Researcher: A histidine sits in the middle of this site on a DUF2793 domain-containing protein from Phenylobacterium, and the binder facing it is an antibody Fv.

The target sequence is: MAASTTVFATGSALGVKLGATATSTPAFAALTRFFGNDGHDYLYVKAHGTISSTGTCIIGAAGSASTDSGSAGWTANVPSGAVANQYFFVKRTTLA

The starting design is: VH: DVQLQESGPGLVKPSQSLSLTCTVTGYSITSFAYWNWIRQFPGNELEWMGYINHRGIIAYNPSLKSRISITRDTSKNQFFLQLNPVTTEDTATYYCARDNEENTLLEYWGQGTLVTVSA VL: DIKMTQSPSLMSASPGEKVTMTCSASSSLAPKYWYQQKPRSSPKPWIYLTTNLVSGVPARFSGSGSGTSYSLTISSMEAEDAATYYCQQYYDNQYTFGAGTKLEIK

Computed backbone of the complex, before any changes:
Amino acid sequence: MAASTTVFATGSALGVKLGATATSTPAFAALTRFFGNDGHDYLYVKAHGTISSTGTCIIGAAGSASTDSGSAGWTANVPSGAVANQYFFVKRTTLA
Amino acid sequence: DVQLQESGPGLVKPSQSLSLTCTVTGYSITSFAYWNWIRQFPGNELEWMGYINHRGIIAYNPSLKSRISITRDTSKNQFFLQLNPVTTEDTATYYCARDNEENTLLEYWGQGTLVTVSA
Amino acid sequence: DIKMTQSPSLMSASPGEKVTMTCSASSSLAPKYWYQQKPRSSPKPWIYLTTNLVSGVPARFSGSGSGTSYSLTISSMEAEDAATYYCQQYYDNQYTFGAGTKLEIK
């Protein structure tokens, strides 16, 4: 596994599409935080299992995401969902 | 050191319930991880039975869904398997195992406990 | 529905021989793994995410894969490598194991 822990700048990533299709090669370090033009925070996370395109997600300390029916505060924002080991964005469900 | 240890009766009669405990030391079962039950039949085939994760979310092998229950007791740092009813085809060595957060590798396994189902 | 084909089921190799065993997964995207098991022991993690050796695994082991097919290779067989090897995938939130390859030393 390549060095997926590469640190990226946050808050200044203009033009990054925060709803990109999941990929197996990370574009950013897990837990990289972004601010969307919709007023929501986003995190870049790694799927721990099958993720639906808008499912509620639990986020682990290492940036892993799994689907949960609970109120975890994060919602997947990933066209066509993700499978385990793919990277994608989650959106903070409420405006902070 | 993370350690998992299976315990429970080694002999169960057909049509009764199989109940096993996995006792975890060196890692909290509420920390991010998926806690799995896996069994190995006398012919050495491995079958994943199901998991309970650190938030209590459960998934089961569809072939067992009508008979299986996985629960936990976070105060004792234990999780449990119930399989009801059993037949002689459920004779196997039962393992508990933990995956890891980063790559879903089943990293830690218990020693296994043989459960024989016979009259 | 979810199936893994692992071959061969049994093989033998002399010390120094190259050994290759193969599995077929459900999807090219499914994470793929190998476990080593010796008698009276639980399976041990061996290779994760197709190519990565678990810490402590000898460098003579390697993993490779293309599409749904993936393989474990031992470049030069040693007596301690005699064991049963299981492939495994994580697909559709299920851990699915191959039937195993028993590797014996000649």

How does the antibody meet that histidine?

Modeller: Every structure and binding outcome here is a prediction, with no experimental measurement behind it. H: and L: mark the heavy and light chains, each numbered sequentially, and target residues carry no prefix. The histidine, H48, is surrounded by H:F32, H:Y34 and H:T104, and it hydrogen-bonds to H:D99 and the backbone of H:E101. The heavy chain also covers the strands around I58 and S66, while the light chain meets G49, T50, A84 and N85. Each variant is built on and compared with the best design so far, called the reference.

Researcher: What does L:N93→Y do in CDR-L3?

Modeller: It is expected to make a weaker binder. The asparagine hydrogen-bonds to the backbone of T50, and with tyrosine there is no reliable bound structure. A compact amide probably suits this target loop better than a bulky ring.

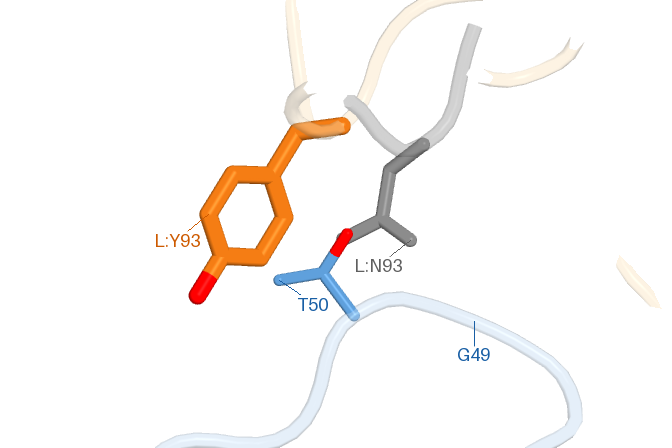
L:N93→Y beside G49 and T50, with the old side chain gray, the new one orange and target residues blue. Only one of the repeated predictions is pictured each time, with dashes for its possible hydrogen bonds; the description keeps to bonds found in a majority of the models.

Researcher: And H:F32→D + L:N52→Y?

Modeller: That is a large predicted loss. H:F32, in CDR-H1, lies against H48, G60 and S64, whereas L:N52, in CDR-L2, has no consistent partner. The variant cannot be placed with confidence. Swapping a packed ring for a small charged group is the likelier cause, though the edits are not separated.

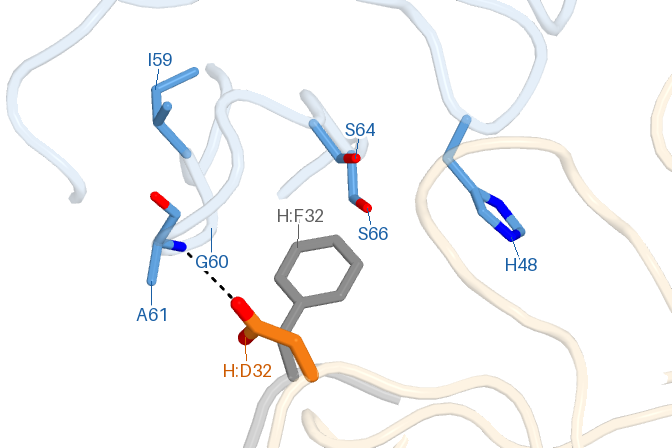
H:F32→D with H48, G60, S64 and neighbouring target residues.

Researcher: How about H:T104→V + L:N93→Q?

Modeller: The pair is expected to be a weaker binder. In CDR-H3, valine rests against H48 much as threonine does. Glutamine keeps the amide at L:93 but adds a carbon, and the backbone bond to T50 gives way to a glancing contact. That suggests reach matters there, although valine may share the cost.

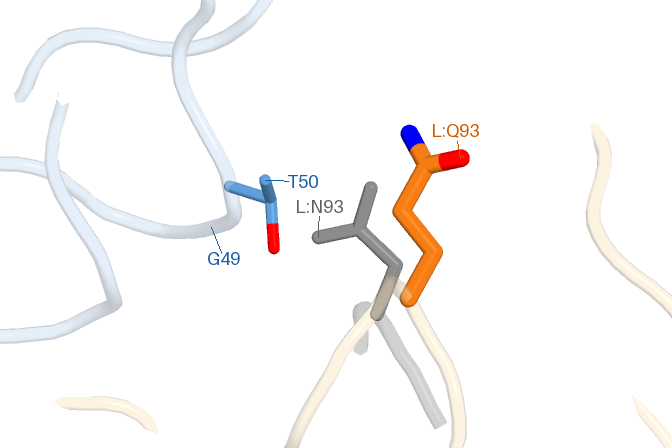
L:N93→Q beside target G49 and T50.

Researcher: What comes of H:Y34→G + H:N100→Y?

Modeller: Predicted binding falls sharply. Glycine removes the CDR-H1 ring that sits against H48 and S66, while tyrosine adds bulk at a CDR-H3 position that only grazes H48. No dependable complex emerges, so a cavity, crowding or both could be responsible.

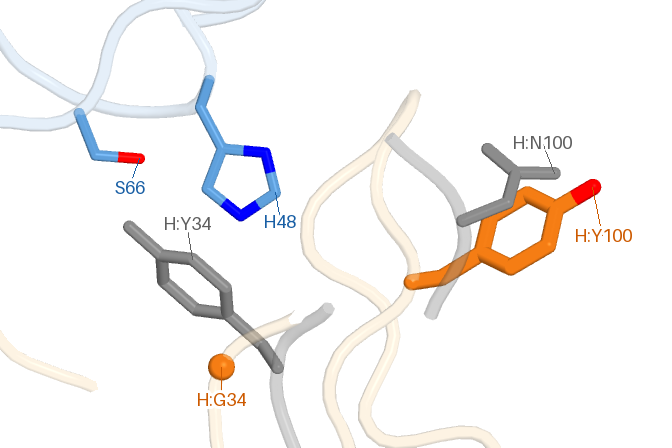
H:Y34→G + H:N100→Y near target H48 and S66.

Researcher: What about H:R55→A, in CDR-H2?

Modeller: It gives a predicted gain and becomes the reference. Arginine leans on I58, while alanine only brushes I58 and D68. Its neighbours make new contacts, however: H:H54 settles against I58, and H:F32 reaches I59 and A65. Removing a long, charged side chain plausibly lets these loops sit more closely on the strands.

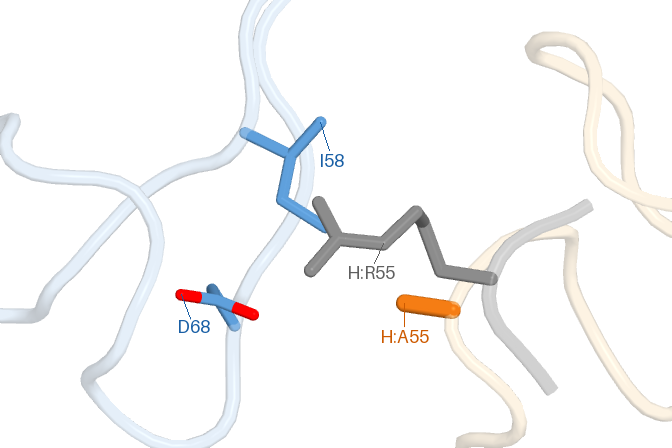
H:R55→A beside target I58 and D68.

Researcher: How does H:F32→R + L:L49→G fare?

Modeller: It is expected to be a much weaker binder. The phenylalanine now spans H48, I59, G60 and S64 through S66, while L:L49 in CDR-L2 just skims N85. The variant has no trustworthy placement. Flexible, charged arginine is probably a poor substitute for the flat ring, though the glycine could also matter.

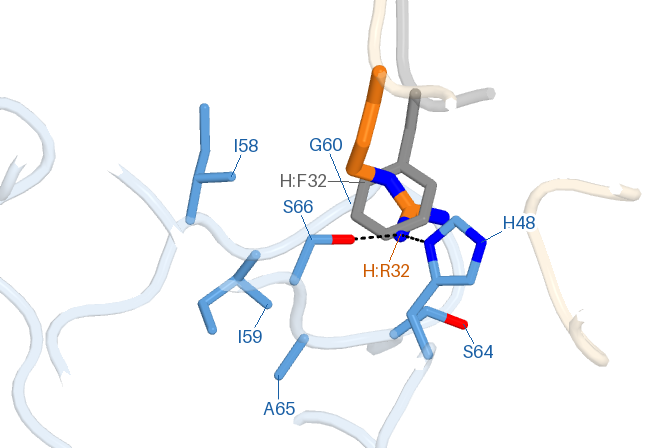
H:F32→R with target H48, I58 to G60 and S64 to S66.

Researcher: And H:D99→G + H:N100→S, both in CDR-H3?

Modeller: A large loss is predicted. Glycine removes the carboxylate that hydrogen-bonds to H48, and serine replaces a residue with little contact. The binding arrangement becomes uncertain. The missing bond is a reasonable suspect, but glycine might also loosen the loop, and neither edit is tested alone.

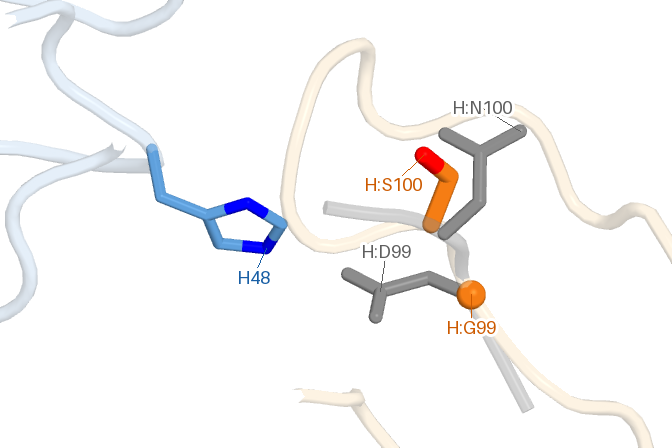
H:D99→G + H:N100→S next to target H48.

Researcher: What does H:F32→S do by itself?

Modeller: This edit alone brings a large predicted loss. Serine is too small to cover the surface from H48 across G60 to S66, and no convincing complex remains. Because G60 has no side chain, it likely leaves a flat stretch of backbone that suits a broad ring.

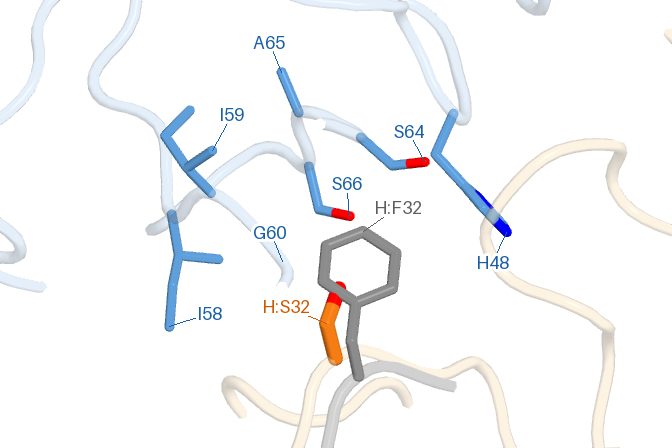
H:F32→S facing target H48, I58 to G60 and S64 to S66.

Researcher: What about H:F32→V + H:E102→D?

Modeller: Expect a much weaker binder. Of the ring's partners, valine keeps only G60. In CDR-H3, aspartate retains the bond from its own backbone to K46 but loses contact with A62. H:H54 also loses its bond to S66, and H:E101 lets go of H48 and A62. Hydrophobicity without breadth seems insufficient at H:32, although the aspartate may contribute.

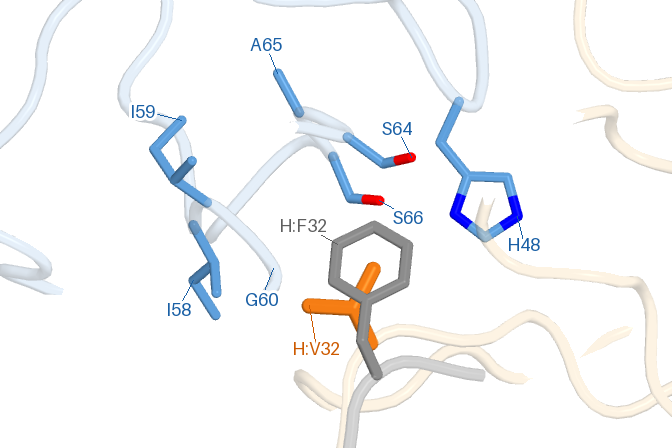
H:F32→V among target residues including H48, G60 and S64.

Researcher: How does H:Y34→R + H:H54→Y compare?

Modeller: The predicted loss is large. In the reference, H:Y34 contacts H48 and S66, and H:H54 touches I58 while hydrogen-bonding to S66. Both edits therefore alter the surroundings of S66, adding charge and bulk. Without a credible structure for the variant, I cannot say which is more disruptive.

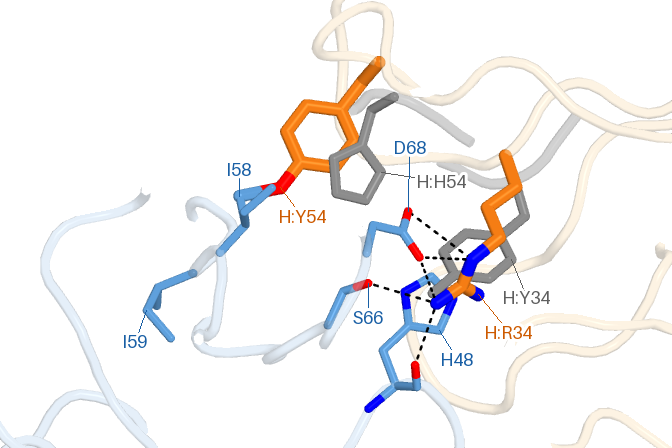
H:Y34→R + H:H54→Y around target H48, I58 and S66.

Researcher: And H:H54→P + H:T104→Q?

Modeller: This is expected to be a stronger binder, and both edits join the reference. Glutamine stays against H48 and adds hydrogen bonds to H48 and N85, which its longer reach probably allows. Proline gives up the histidine's bond to S66 and most of its contact with I58, but H:F32 and H:A55 close on I58, and H:N53 bonds to the backbone of T67. H:E101 loses contact with G60 and its bonds to the backbone of G63 and S64. The benefit could come from either edit or both.

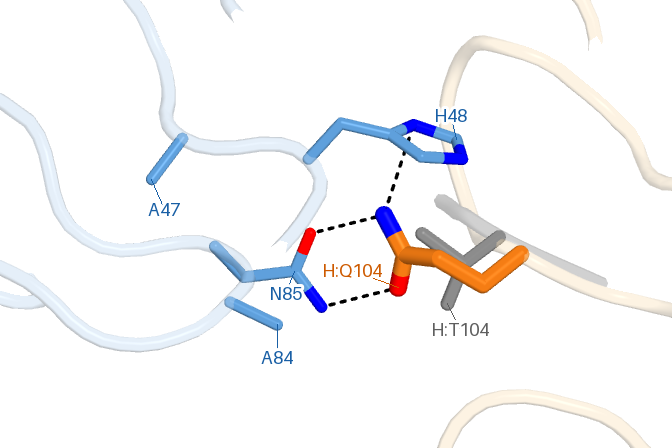
H:T104→Q with target A47, H48, A84 and N85.

Researcher: What happens with H:E101→S + L:Y90→N?

Modeller: Modelled binding is far weaker. The glutamate engages S64, and its backbone bonds to both H48 and S64. The CDR-L3 tyrosine covers G49 and A84. With both shortened, the antibody finds no well-defined position, perhaps because heavy and light chains lose support together.

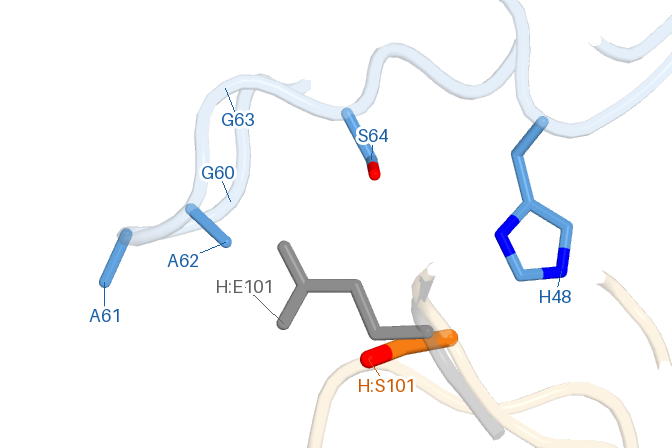
H:E101→S near target H48 and G60 to S64.

Researcher: And H:Y34→V alone?

Modeller: It causes a large predicted loss. The tyrosine lies across H48 and S66, and the valine variant yields no reliable complex. A short, branched side chain presumably cannot bridge them, which also fits the variants carrying glycine or arginine here.

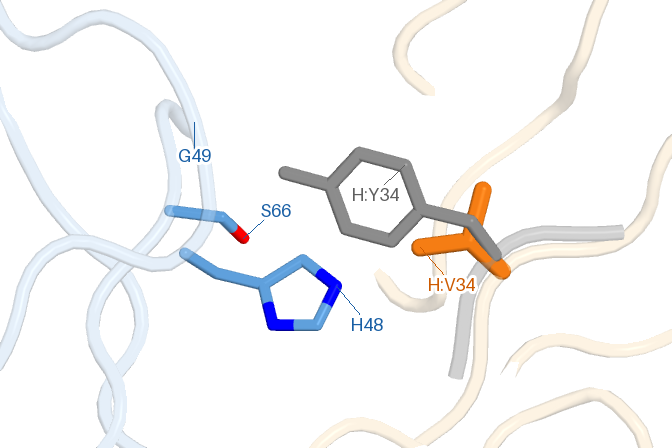
H:Y34→V laid onto the earlier design's pose, with target H48, G49 and S66.

Researcher: What does H:N100→P + L:P31→T do?

Modeller: Predicted binding is essentially unchanged, so the reference stays. Proline grazes H48 as asparagine does, and the CDR-L1 threonine trades packing against A84 for a faint touch on N85. H:Y34 gains a bond to S66 and H:E101 picks up G60 and the A61 backbone, while H:Q104 loses its bond to H48. These shifts may cancel out.

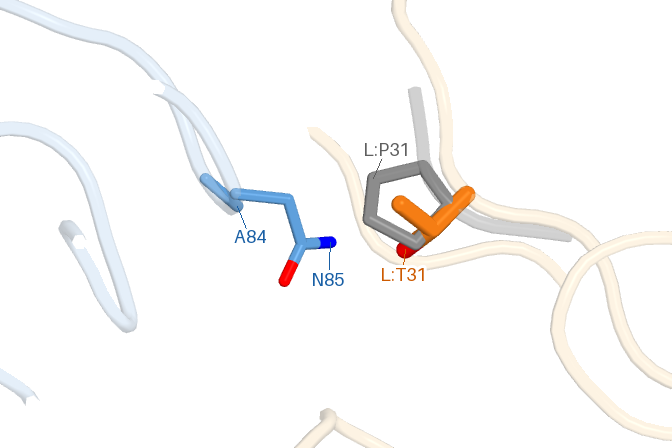
L:P31→T beside target A84 and N85.

Researcher: How about H:N53→H + L:L49→M?

Modeller: That variant is expected to be a weaker binder. The CDR-H2 histidine keeps the bond to the T67 backbone and presses against S66, while methionine is as marginal at N85 as leucine. H:Y34 trades packing for a hydrogen bond at S66, H:A55 leaves I58, and H:Q104 loses its bond to H48. The larger ring may displace its neighbours.

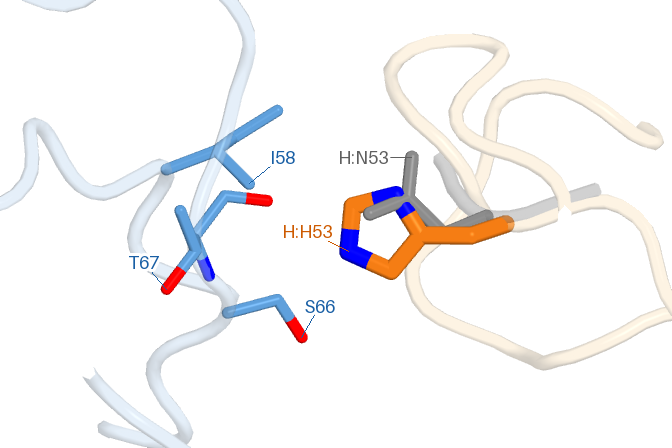
H:N53→H with target I58, S66 and T67.

Researcher: What comes of H:A59→Y + L:D92→N?

Modeller: A predicted gain, and both edits are carried forward. The CDR-H2 tyrosine just reaches T67, where alanine has no steady partner, and the CDR-L3 asparagine skims T50 as aspartate does. Those contacts hardly explain the result. Elsewhere, L:Y90 gains packing and a hydrogen bond with H48, and H:Y34 bonds to S66, while H:F32 releases H48, A65 and S66. The effect may be indirect.

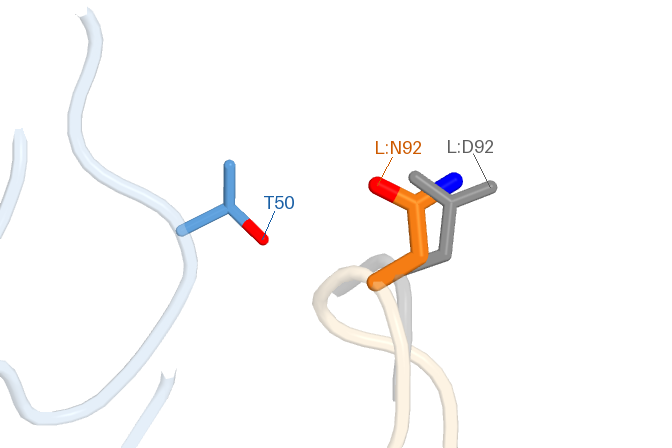
L:D92→N next to target T50.

Researcher: And H:P54→F + L:Y90→S?

Modeller: The prediction is a large loss. Phenylalanine gains packing against I58, but serine gives up the tyrosine's hold on H48 and G49 and scarcely reaches A84. H:F32 loses I58 and I59, and H:Y34 no longer rests on S66, despite added contacts from H:E101 and H:Q104. Losing the tyrosine is a plausible cause, as is crowding by the new ring.

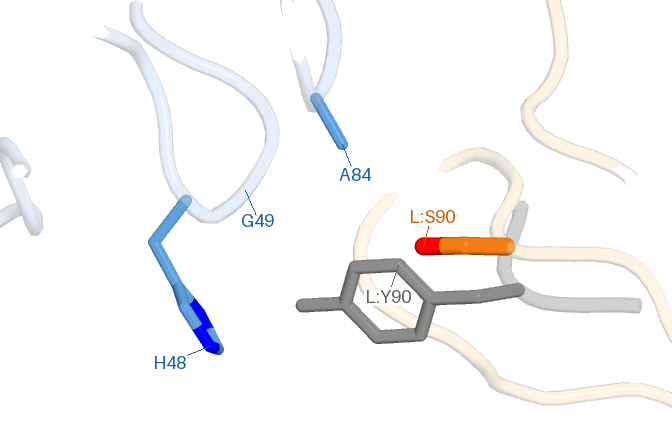
L:Y90→S with target H48, G49 and A84.

Researcher: Which design comes out best overall?

Modeller: The one carrying H:H54→P + H:R55→A + H:A59→Y + H:T104→Q + L:D92→N. It is expected to be a much stronger binder than the start, and its interface is modelled with confidence.

Its sequence is: VH: DVQLQESGPGLVKPSQSLSLTCTVTGYSITSFAYWNWIRQFPGNELEWMGYINPAGIIYYNPSLKSRISITRDTSKNQFFLQLNPVTTEDTATYYCARDNEENQLLEYWGQGTLVTVSA VL: DIKMTQSPSLMSASPGEKVTMTCSASSSLAPKYWYQQKPRSSPKPWIYLTTNLVSGVPARFSGSGSGTSYSLTISSMEAEDAATYYCQQYYNNQYTFGAGTKLEIK

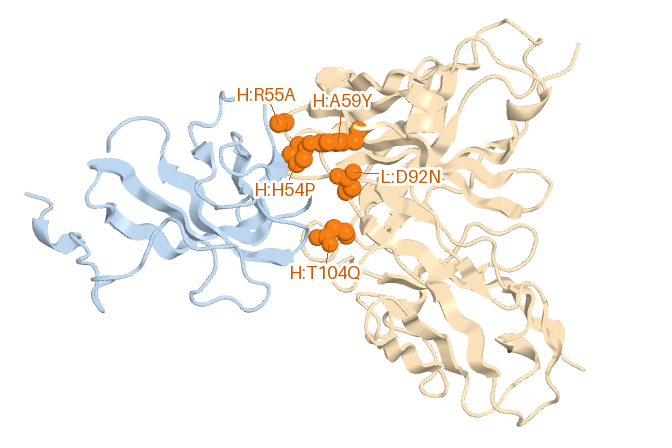
The whole final complex, with the target pale blue, the binder pale orange and side chains that differ from the start as orange spheres.

Researcher: So what does this target want from a binder?

Modeller: The predictions favor aromatic rings and hydrogen-bond partners around H48 and the adjoining strands. The clearest cases, each backed by a single edit, are H:F32 over I58 to G60 and S64, H:Y34 across H48 and S66, and the short amide of L:N93 at the T50 backbone. Paired edits suggest keeping the ring of L:Y90 and the carboxylate of H:D99 against H48, H:E101 at S64, and the long amide of H:Q104 reaching N85.

Near I58, they favor a compact CDR-H2, with alanine at H:55, proline accepted at H:54 and asparagine at H:53 bonding to the T67 backbone. They argue against shrinking or charging the central rings or enlarging L:93, and, less certainly, against adding bulk at H:53 or H:54.